Substitutions in an antibody Fv against an archaeal oxidoreductase domain

The binder covered a surface made largely of loops, together with helix ends, strand residues and the N-terminus, where exposed leucines lay among charged side chains and open backbone groups. This surface belonged to a pyruvate/ketoisovalerate oxidoreductase catalytic domain-containing protein from unclassified Candidatus Bathyarchaeota. All structures here were modeled, so every effect on binding is a prediction and not a measurement.

Target sequence: MRLEVRIGGFGGQGVITMGHILGTAASLHLRLNAVMTESYGPEARGGACKTDIVVSDAAIDYPKTTRLDCLIAMNPDAYNSYIRDVREGGVVIFDSSLFEIEDKLSGIRYIGVEATKIAQGLGNPQVANVVMLGALSSAIGLFQMNALGSAVTERFPKTSVLNLKALKAGVEAAKRVKE

Starting Fv: VH: QVQLVQSGAEVKKPGSSVKVSCKASGGTSNKLIISWVRQAPGQGLEWMGWILIPSGTANYAQKFQGRVIITADESSNTAYMELNSLKSEDTAVYYCAKWASPMKVGGQDQSVNALDIWGQGTMVTVSS VL: DIVLTQTPLSLPVSLGDQASISCRSSQSPLQSYPYQEFHWYLQKPGQSPKLLIYKTSNRASGVPDRFSGSGSGTDFTLKISRVEAEDLGVYFCSQSYLFRRITFGAGTKLELK

Structure prediction before any mutation:
């Protein structure tokens, strides 16, 4: 098996942190082979960034993504920049509190989650990234809550209660989405 | 190339349990995802769940939740399916199958959510 | 839950015939989007199922050109241009997505008249 996930958004720390959490969940808790890569686009001086996570049951000889199974779009620029890299039958998870997608492609599943609004309701808008990881858990059966929860608490030990609430909220929000 | 070899046929009484093994060999990885699928005589295929051998992480079909336990032993590269409280309608061939390696789609390797390698099957007969 | 409805359930043929097997995915009120991974398996008499067609139209390794798959939305078709004796058995359609549930159709038995 091979699974390719891209997270695109604004600011390196939130997006890169999500990639680190997914990589940890895959390699440490699921005990699969995983490679995380990060990049800033040429126009990304202080703006756009992405992280790619490749997961496989075999050695990863080609660590770059070829066709994404999942795109997490934290803003409209990430969606527009990366939607063409999503394979037919792939999934797009996006923050529907920040933007709507008008030109949805046939053959792609869309899951809009109000991640920023949910994070504000939890008292910290900075956990919107973790809400989006909860949505990923709902969309991809491989990333179960126990693996993601462990990775999140290891990354944020002092705020683990809040981040676990954010994960749970993302799972529940994604379950309620009708596409 | 991976091969999946299952344990032999079993005859069980109603109310008992059965544990079927599925050993993977001949591959380059011990990080396999194994599904269990059953087929009652003259019937179709029914997915029961999957397991990730390295971590023991399992997912179950809702119909079997609470009756089936899927486990793994990473050191022997073996998955197990245990079905409890057996009834006569549990009489079936039980297959293990591997989640597919990437396959060509339009000339490029892509993930495929299919079962590419199947074990030989294990007949479980539940009779009074 | 998704239900896959295969038609026909039994397809008697003569060798050399064309054969066509249909599979329809249910339109459940709770289902909001199309399924992208649709597969066909062949189970020959006394054997385990084998992957035949993956992702609607792609032949698995070693599958002859006489097999073709097509479909979109909820309607999928498997065709055999000229049936040979080795093609006899039960054909199952299947739908799956991203390590979640796998669903199978009830099967179509391809058999001699």
């Amino acid at each position: 098996m091979r699974l390719e996930v891209r997270i695109g958004g604004f600011g390196g720390q939130g997006v890169i942190t999500m990639g680190h959490i997914l990589g940890t969940a895959a390699s440490l808790h699921l005990r699969l082979n995983a490679v995380m890569t990060e990049s800033y686009g040429p126009e990304a001086r202080g703006g756009a960034c992405k992280t790619d996570i490749v997961v496989s049951d075999a050695a990863i000889d080609y660590p770059k993504t070829t066709r994404l199974d999942c795109l997490i779009a934290m803003n409209p620029d990430a969606y527009n920049s990366y939607i063409r890299d999503v394979r037919e039958g792939g999934v797009v998870i996006f923050d529907s509190s920040l933007f709507e997608i008008e030109d949805k492609l046939s053959g792609i599943r869309y899951i809009g989650v109000e991640a920023t609004k949910i994070a504000q309701g939890l008292g910290n808008p900075q956990v919107a990234n973790v809400v989006m990881l909860g949505a990923l858990s709902s969309a991809i059966g491989l990333f179960q809550m126990n693996a993601l929860g462990s990775a999140v608490t290891e990354r944020f030990p002092k705020t683990s209660v809040l981040n676990l609430k954010a994960l749970k909220a993302g799972v529940e929000a994604a379950k309620r989405v009708k596409e | 190339q991976v091969q999946l070899v299952q344990s032999g046929a079993e005859v069980k009484k109603p109310g008992s349990s059965v544990k079927v093994s599925c050993k993977a060999s001949g591959g380059t990885s011990n990080k396999l995802i194994i599904s269990w699928v059953r087929q009652a005589p003259g019937q179709g295929l029914e997915w029961m769940g999957w397991i990730l051998i390295p971590s023991g992480t399992a997912n179950y079909a809702q119909k079997f939740q609470g009756r089936v336990i899927i486990t793994a032993d990473e050191s022997s590269n073996t998955a197990y399916m245990e079905l409890n409280s057996l009834k006569s309608e549990d009489t079936a061939v039980y297959y293990c199958a591997k989640w597919a390696s990437p396959m060509k789609v339009g000339g490029q390797d892509q993930s495929v959510n299919a079962l590419d390698i199947w074990g030989q099957g294990t007949m479980v007969t539940v009779s009074s | 839950d998704i239900v896959l409805t295969q038609t026909p359930l039994s397809l008697p043929v003569s060798l050399g015939d064309q054969a066509s097997i249909s599979c329809r995915s249910s339109q459940s009120p709770l289902q909001s989007y199309p399924y992208q991974e649709f597969h066909w398996y062949l189970q020959k008499p006394g054997q385990s199922p084998k992957l035949l067609i993956y992702k609607t139209s792609n032949r698995a390794s070693g599958v002859p050109d006489r097999f073709s798959g097509s479909g979109s939305g909820t309607d999928f078709t498997l065709k055999i241009s000229r049936v040979e004796a080795e093609d006899l058995g039960v054909y199952f359609c299947s739908q799956s997505y991203l390590f979640r549930r796998i669903t199978f159709g009830a099967g179509t038995k391809l058999e001699l008249k």

Heavy- and light-chain residues of the binder carry the prefixes H: and L:, and unprefixed residues belong to the target. Numbering runs sequentially along each chain and follows no antibody scheme. Each candidate was built on and compared with the template, the best design up to that point.

The first candidate combined L:Y33D in CDR-L1 with L:F99I in CDR-L3, and predicted affinity decreased sharply. L:Tyr33 had rested against Glu179, and L:Phe99 against Met1, Gly141 and Leu142. The candidate could not be placed reliably on the target, so its new contacts were unknown. Aspartate might have repelled Glu179, and isoleucine might have covered the nonpolar patch less fully, but the two effects could not be separated.

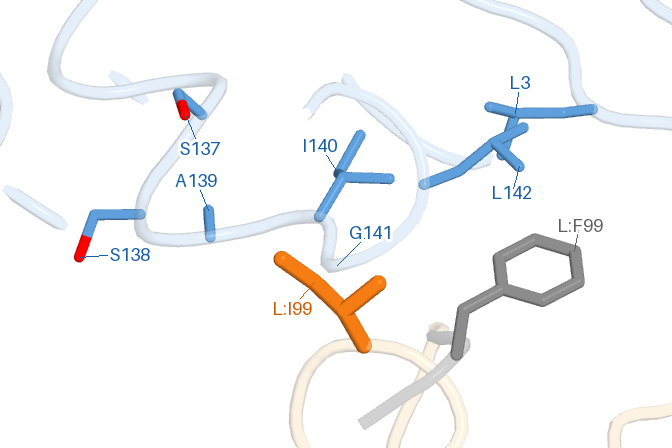
L:F99I overlaid on the template's pose near Ile140, Gly141 and Leu142, with the old side chain gray, the new one orange and target residues blue. Each close-up shows one of several predicted models, with close polar atoms joined by dashes; the text counts only contacts that most of the models share.

H:S55M, in CDR-H2, was predicted to be severely damaging. The small serine had sat against Leu30, and with methionine no dependable binding arrangement emerged. Although a leucine neighbor might seem to invite a hydrophobic partner, there may have been too little room for a long one.

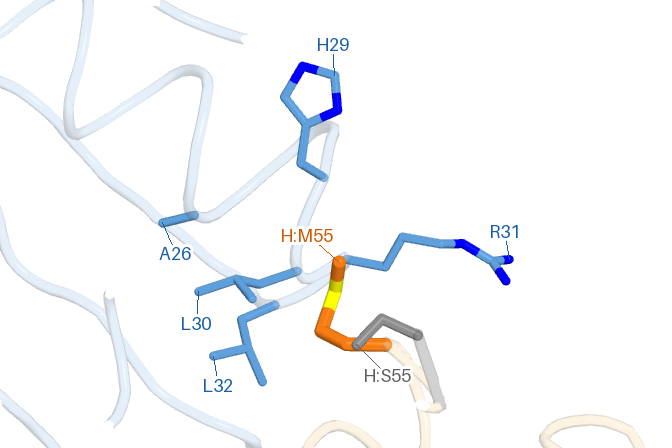
H:S55M overlaid on the template's pose near His29, Leu30 and Arg31.

At the same position, H:S55Y was predicted to diminish binding greatly. An aromatic ring replaced the serine beside Leu30, and the model of the complex became uncertain. Two large side chains of different shape had now fared alike, suggesting a limit on size.

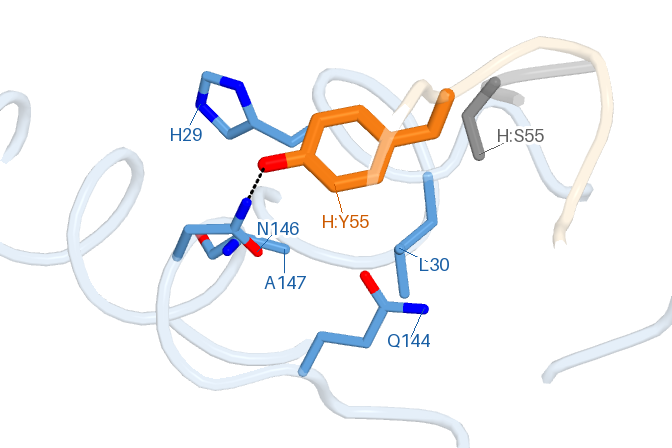
H:S55Y with His29, Leu30 and Gln144.

With H:S111D in CDR-H3, predicted affinity decreased steeply. H:Ser111 had formed a hydrogen bond to the backbone of Arg2, whereas the aspartate candidate had no trustworthy placement. A carboxylate is costly to strip of water and may have fitted poorly so close to the target's backbone, despite the neighboring arginine.

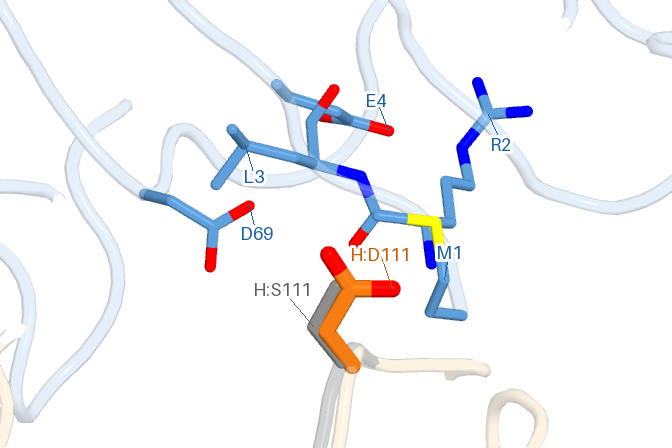
H:S111D overlaid on the template's pose near Met1, Arg2 and Glu4.

The CDR-H1 substitution H:K31Y was predicted to be highly damaging. H:Lys31 had hydrogen-bonded to the backbone of Arg31 while lying against Arg31, Leu32, Asn33 and Asp57. No convincing complex was obtained with tyrosine. A rigid, neutral ring probably could not reproduce the flexible reach of lysine or its positive charge near Asp57.

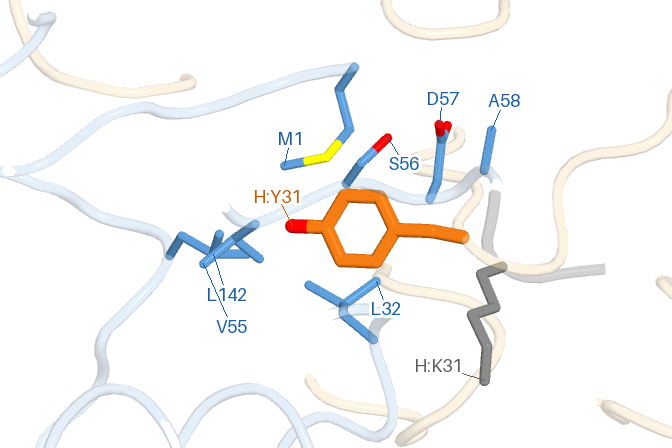
H:K31Y overlaid on the template's pose near Leu32, Ser56 and Asp57.

Pairing H:S29N in CDR-H1 with L:L30H in CDR-L1 was predicted to be advantageous. H:Asn29 kept the hydrogen bond that serine had made to the backbone of Asp57, and neither leucine nor histidine at L:30 touched the target consistently. Elsewhere, H:Ser55 gained a hydrogen bond to the Leu30 backbone, while L:Leu98 lost its close contact with Val91. These shifts did not clearly explain the gain, and neither substitution could be credited alone. Both were carried forward in the new template.

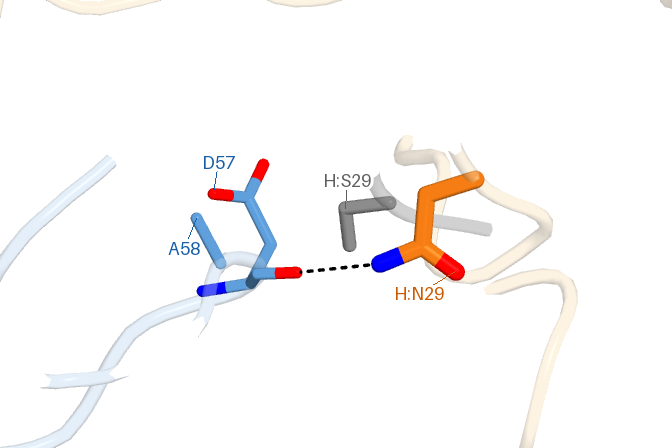
H:S29N with Asp57 and Ala58.

The next candidate carried H:S111L and, in CDR-L3, L:Y97W, which together were predicted to diminish binding markedly. The original residues had hydrogen-bonded to the backbones of Arg2 and Gly89, respectively, and the new pair left the binding arrangement unresolved. Both substitutions removed a hydroxyl and added bulk, so crowding at either site was plausible.

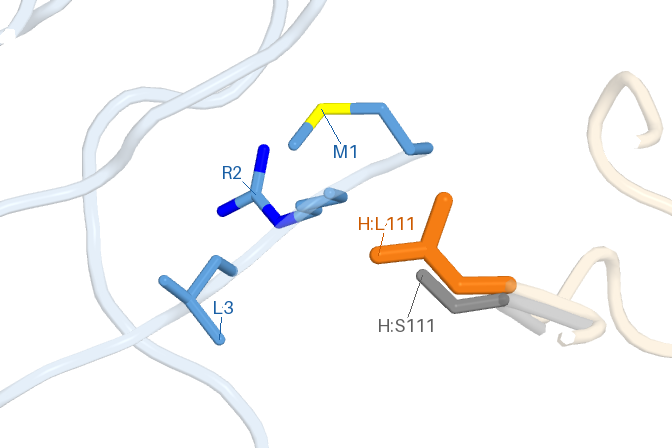
H:S111L overlaid on the template's pose near Met1, Arg2 and Leu3.

When H:L52R and H:S55N were introduced together in CDR-H2, predicted affinity decreased greatly. H:Leu52 had nestled against Leu30 and Leu32, and H:Ser55 had both touched Leu30 and bonded to its backbone. The candidate's position on the target could not be established. Arginine presumably suited the two leucines poorly, and asparagine again enlarged H:55, though either might have been responsible.

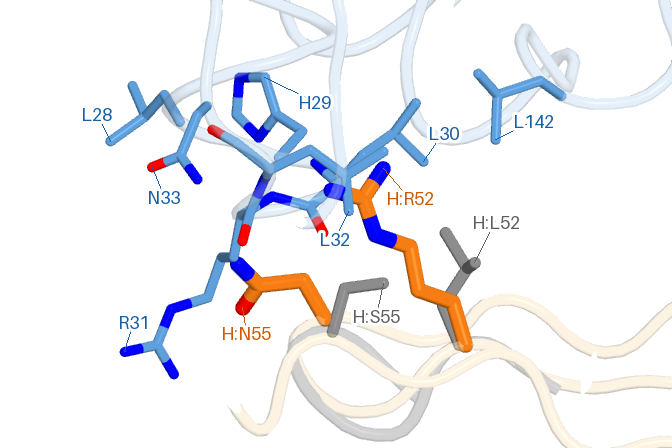
H:L52R and H:S55N overlaid on the template's pose near Leu30, Arg31 and Leu32.

H:P54E in CDR-H2 with L:L98W in CDR-L3 was predicted to be very damaging. H:Pro54 had leaned on Arg31 and bonded to it through its own backbone. In this template, L:Leu98 only grazed a group of residues including Asp69, Val91 and Ile140. No reliable complex resulted, so nothing showed glutamate pairing with Arg31. Tryptophan may have been too large for its site, but its effect was not isolated.

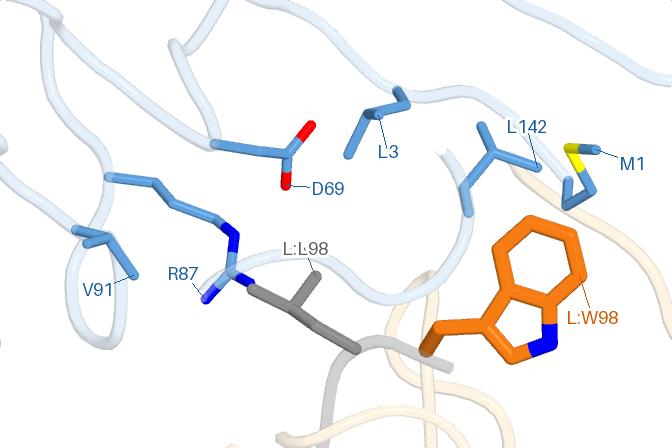
L:L98W with Leu3, Asp69, Arg87 and Val91.

H:S111G was predicted to boost binding substantially. Glycine gave up the hydrogen bond to the Arg2 backbone and only brushed that residue, while L:Arg100 gained a salt bridge to Glu179. Removing the side chain may have relieved crowding or let CDR-H3 adopt a conformation that seated the Fv better. That reading also fitted the losses seen with aspartate and leucine, and it suggested that a hydrogen bond can be worth less than the space needed to make it. This candidate became the template.

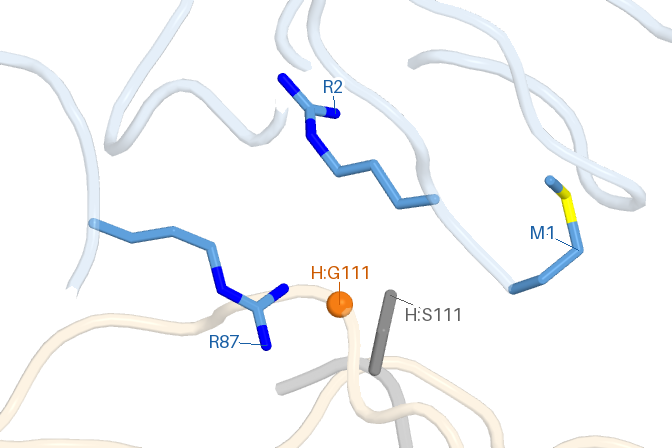
H:S111G with Met1, Arg2 and Arg87.

Predicted affinity increased with H:P54V. In the current template, proline retained only its backbone hydrogen bond to Arg31; valine kept that bond and added side-chain packing with the same residue. H:Asn29 also gained a further hydrogen bond and closer contact with Asp57, and H:Pro102 settled against Met1. A compact nonpolar group probably suited the aliphatic part of Arg31, as the glutamate tried earlier may not have. The substitution was kept in the template.

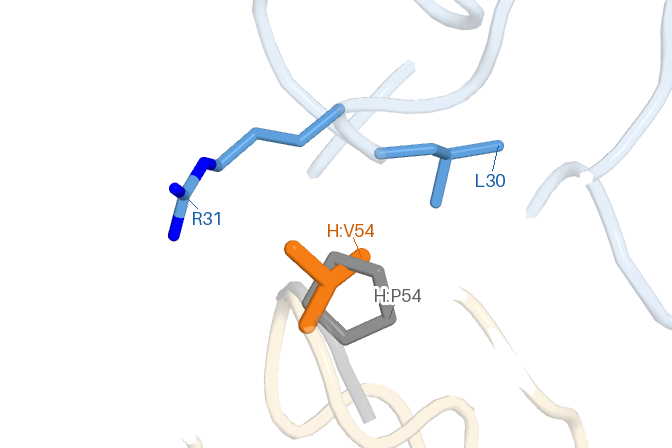
H:P54V with Leu30 and Arg31.

L:L98V was predicted to diminish binding. By this stage L:Leu98 fitted against Asp69, Val91 and Ile140 and shared a backbone-to-backbone hydrogen bond with Gly141. Valine lost all of these and merely skimmed Leu3. It was apparently too short to fill the site, whereas tryptophan may have overfilled it.

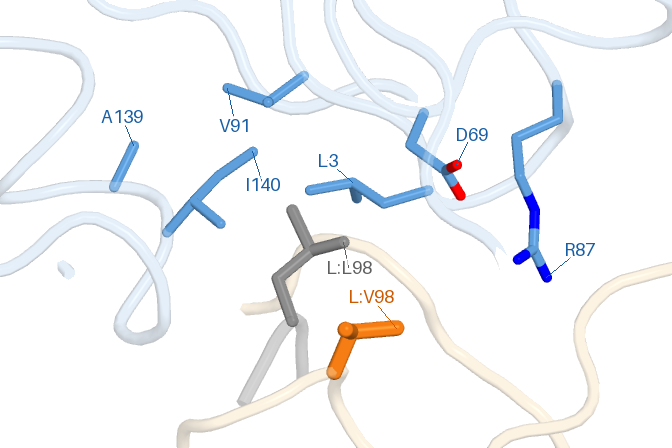
L:L98V with Leu3, Asp69, Val91 and Ile140.

The combination of H:P102D in CDR-H3 and L:F99Y brought a large decrease in predicted affinity. Proline had lain against Met1, but aspartate made only glancing contact with Met1 and Arg2. L:Tyr99 still met Met1 and Leu142 but lost Gly141, and L:Glu37 no longer rested on Arg87. Both substitutions added polarity around Met1, a plausible cost that could not be assigned to just one.

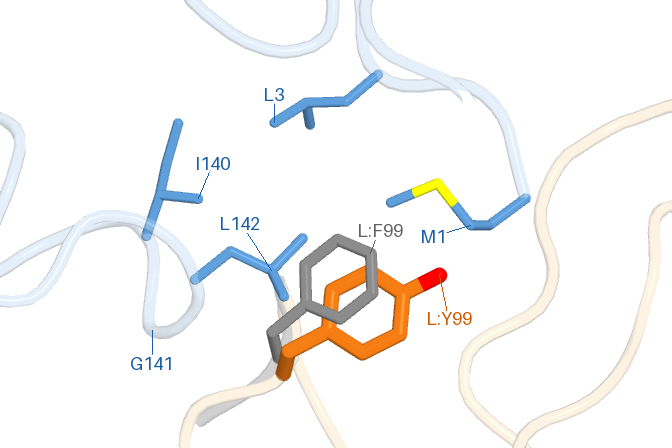
L:F99Y with Met1, Gly141 and Leu142.

H:I33V in CDR-H1 together with H:T57I in CDR-H2 was predicted to be strongly damaging. H:Ile33 had lightly touched Met1 and Leu142, and valine reached only Met1. H:Ile57 contacted Leu30 and Gln144, just as threonine had. These small differences did not account for so large a loss.

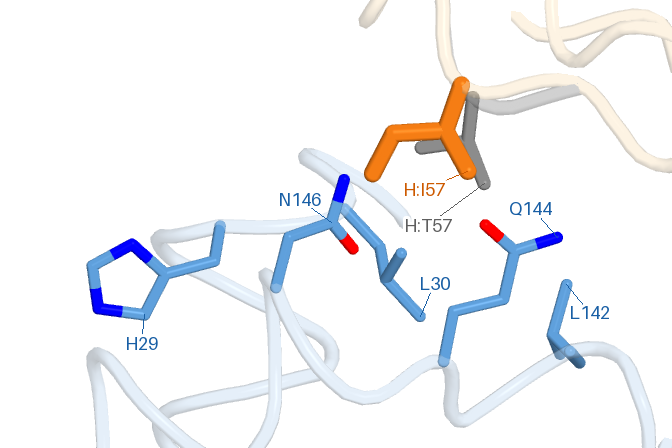
H:T57I with Leu30, Leu142 and Gln144.

The best design overall was the H:P54V candidate, which also carried H:S29N, H:S111G and L:L30H. Its interface was modeled with confidence, and its predicted binding was far better than that of the starting Fv.

Final Fv: VH: QVQLVQSGAEVKKPGSSVKVSCKASGGTNNKLIISWVRQAPGQGLEWMGWILIVSGTANYAQKFQGRVIITADESSNTAYMELNSLKSEDTAVYYCAKWASPMKVGGQDQGVNALDIWGQGTMVTVSS VL: DIVLTQTPLSLPVSLGDQASISCRSSQSPHQSYPYQEFHWYLQKPGQSPKLLIYKTSNRASGVPDRFSGSGSGTDFTLKISRVEAEDLGVYFCSQSYLFRRITFGAGTKLELK

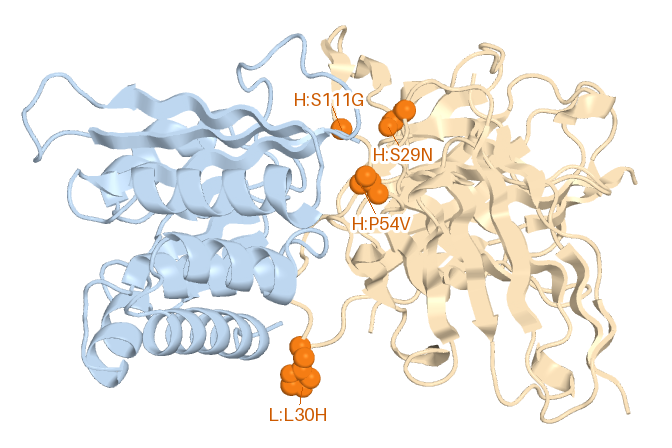
The whole final complex, with the target pale blue, the binder pale orange and side chains that differ from the start as orange spheres.

Along the target's Leu30 to Asn33 stretch and neighboring Asp57, the predictions favored lysine at H:31, a small serine at H:55 and compact valine at H:54. These were accompanied by H:Leu52 against the two leucines, H:Asn29 bonding to Asp57 and H:Thr57 beside Gln144. Around Met1, Val91 and Ile140 to Leu142, they favored nonpolar side chains of matching size: leucine at L:98 and, on the evidence of paired substitutions, L:Phe99 and H:Pro102. Near Arg2, the preferred residue at H:111 was glycine. Salt bridges from H:Glu74 to Arg31 and from L:Glu37 to Arg87 persisted but were never tested directly. The predictions argued against bulk at H:55 or H:111, an aromatic ring at H:31, shortening L:98 and, less certainly, new charged or polar groups against the nonpolar patches.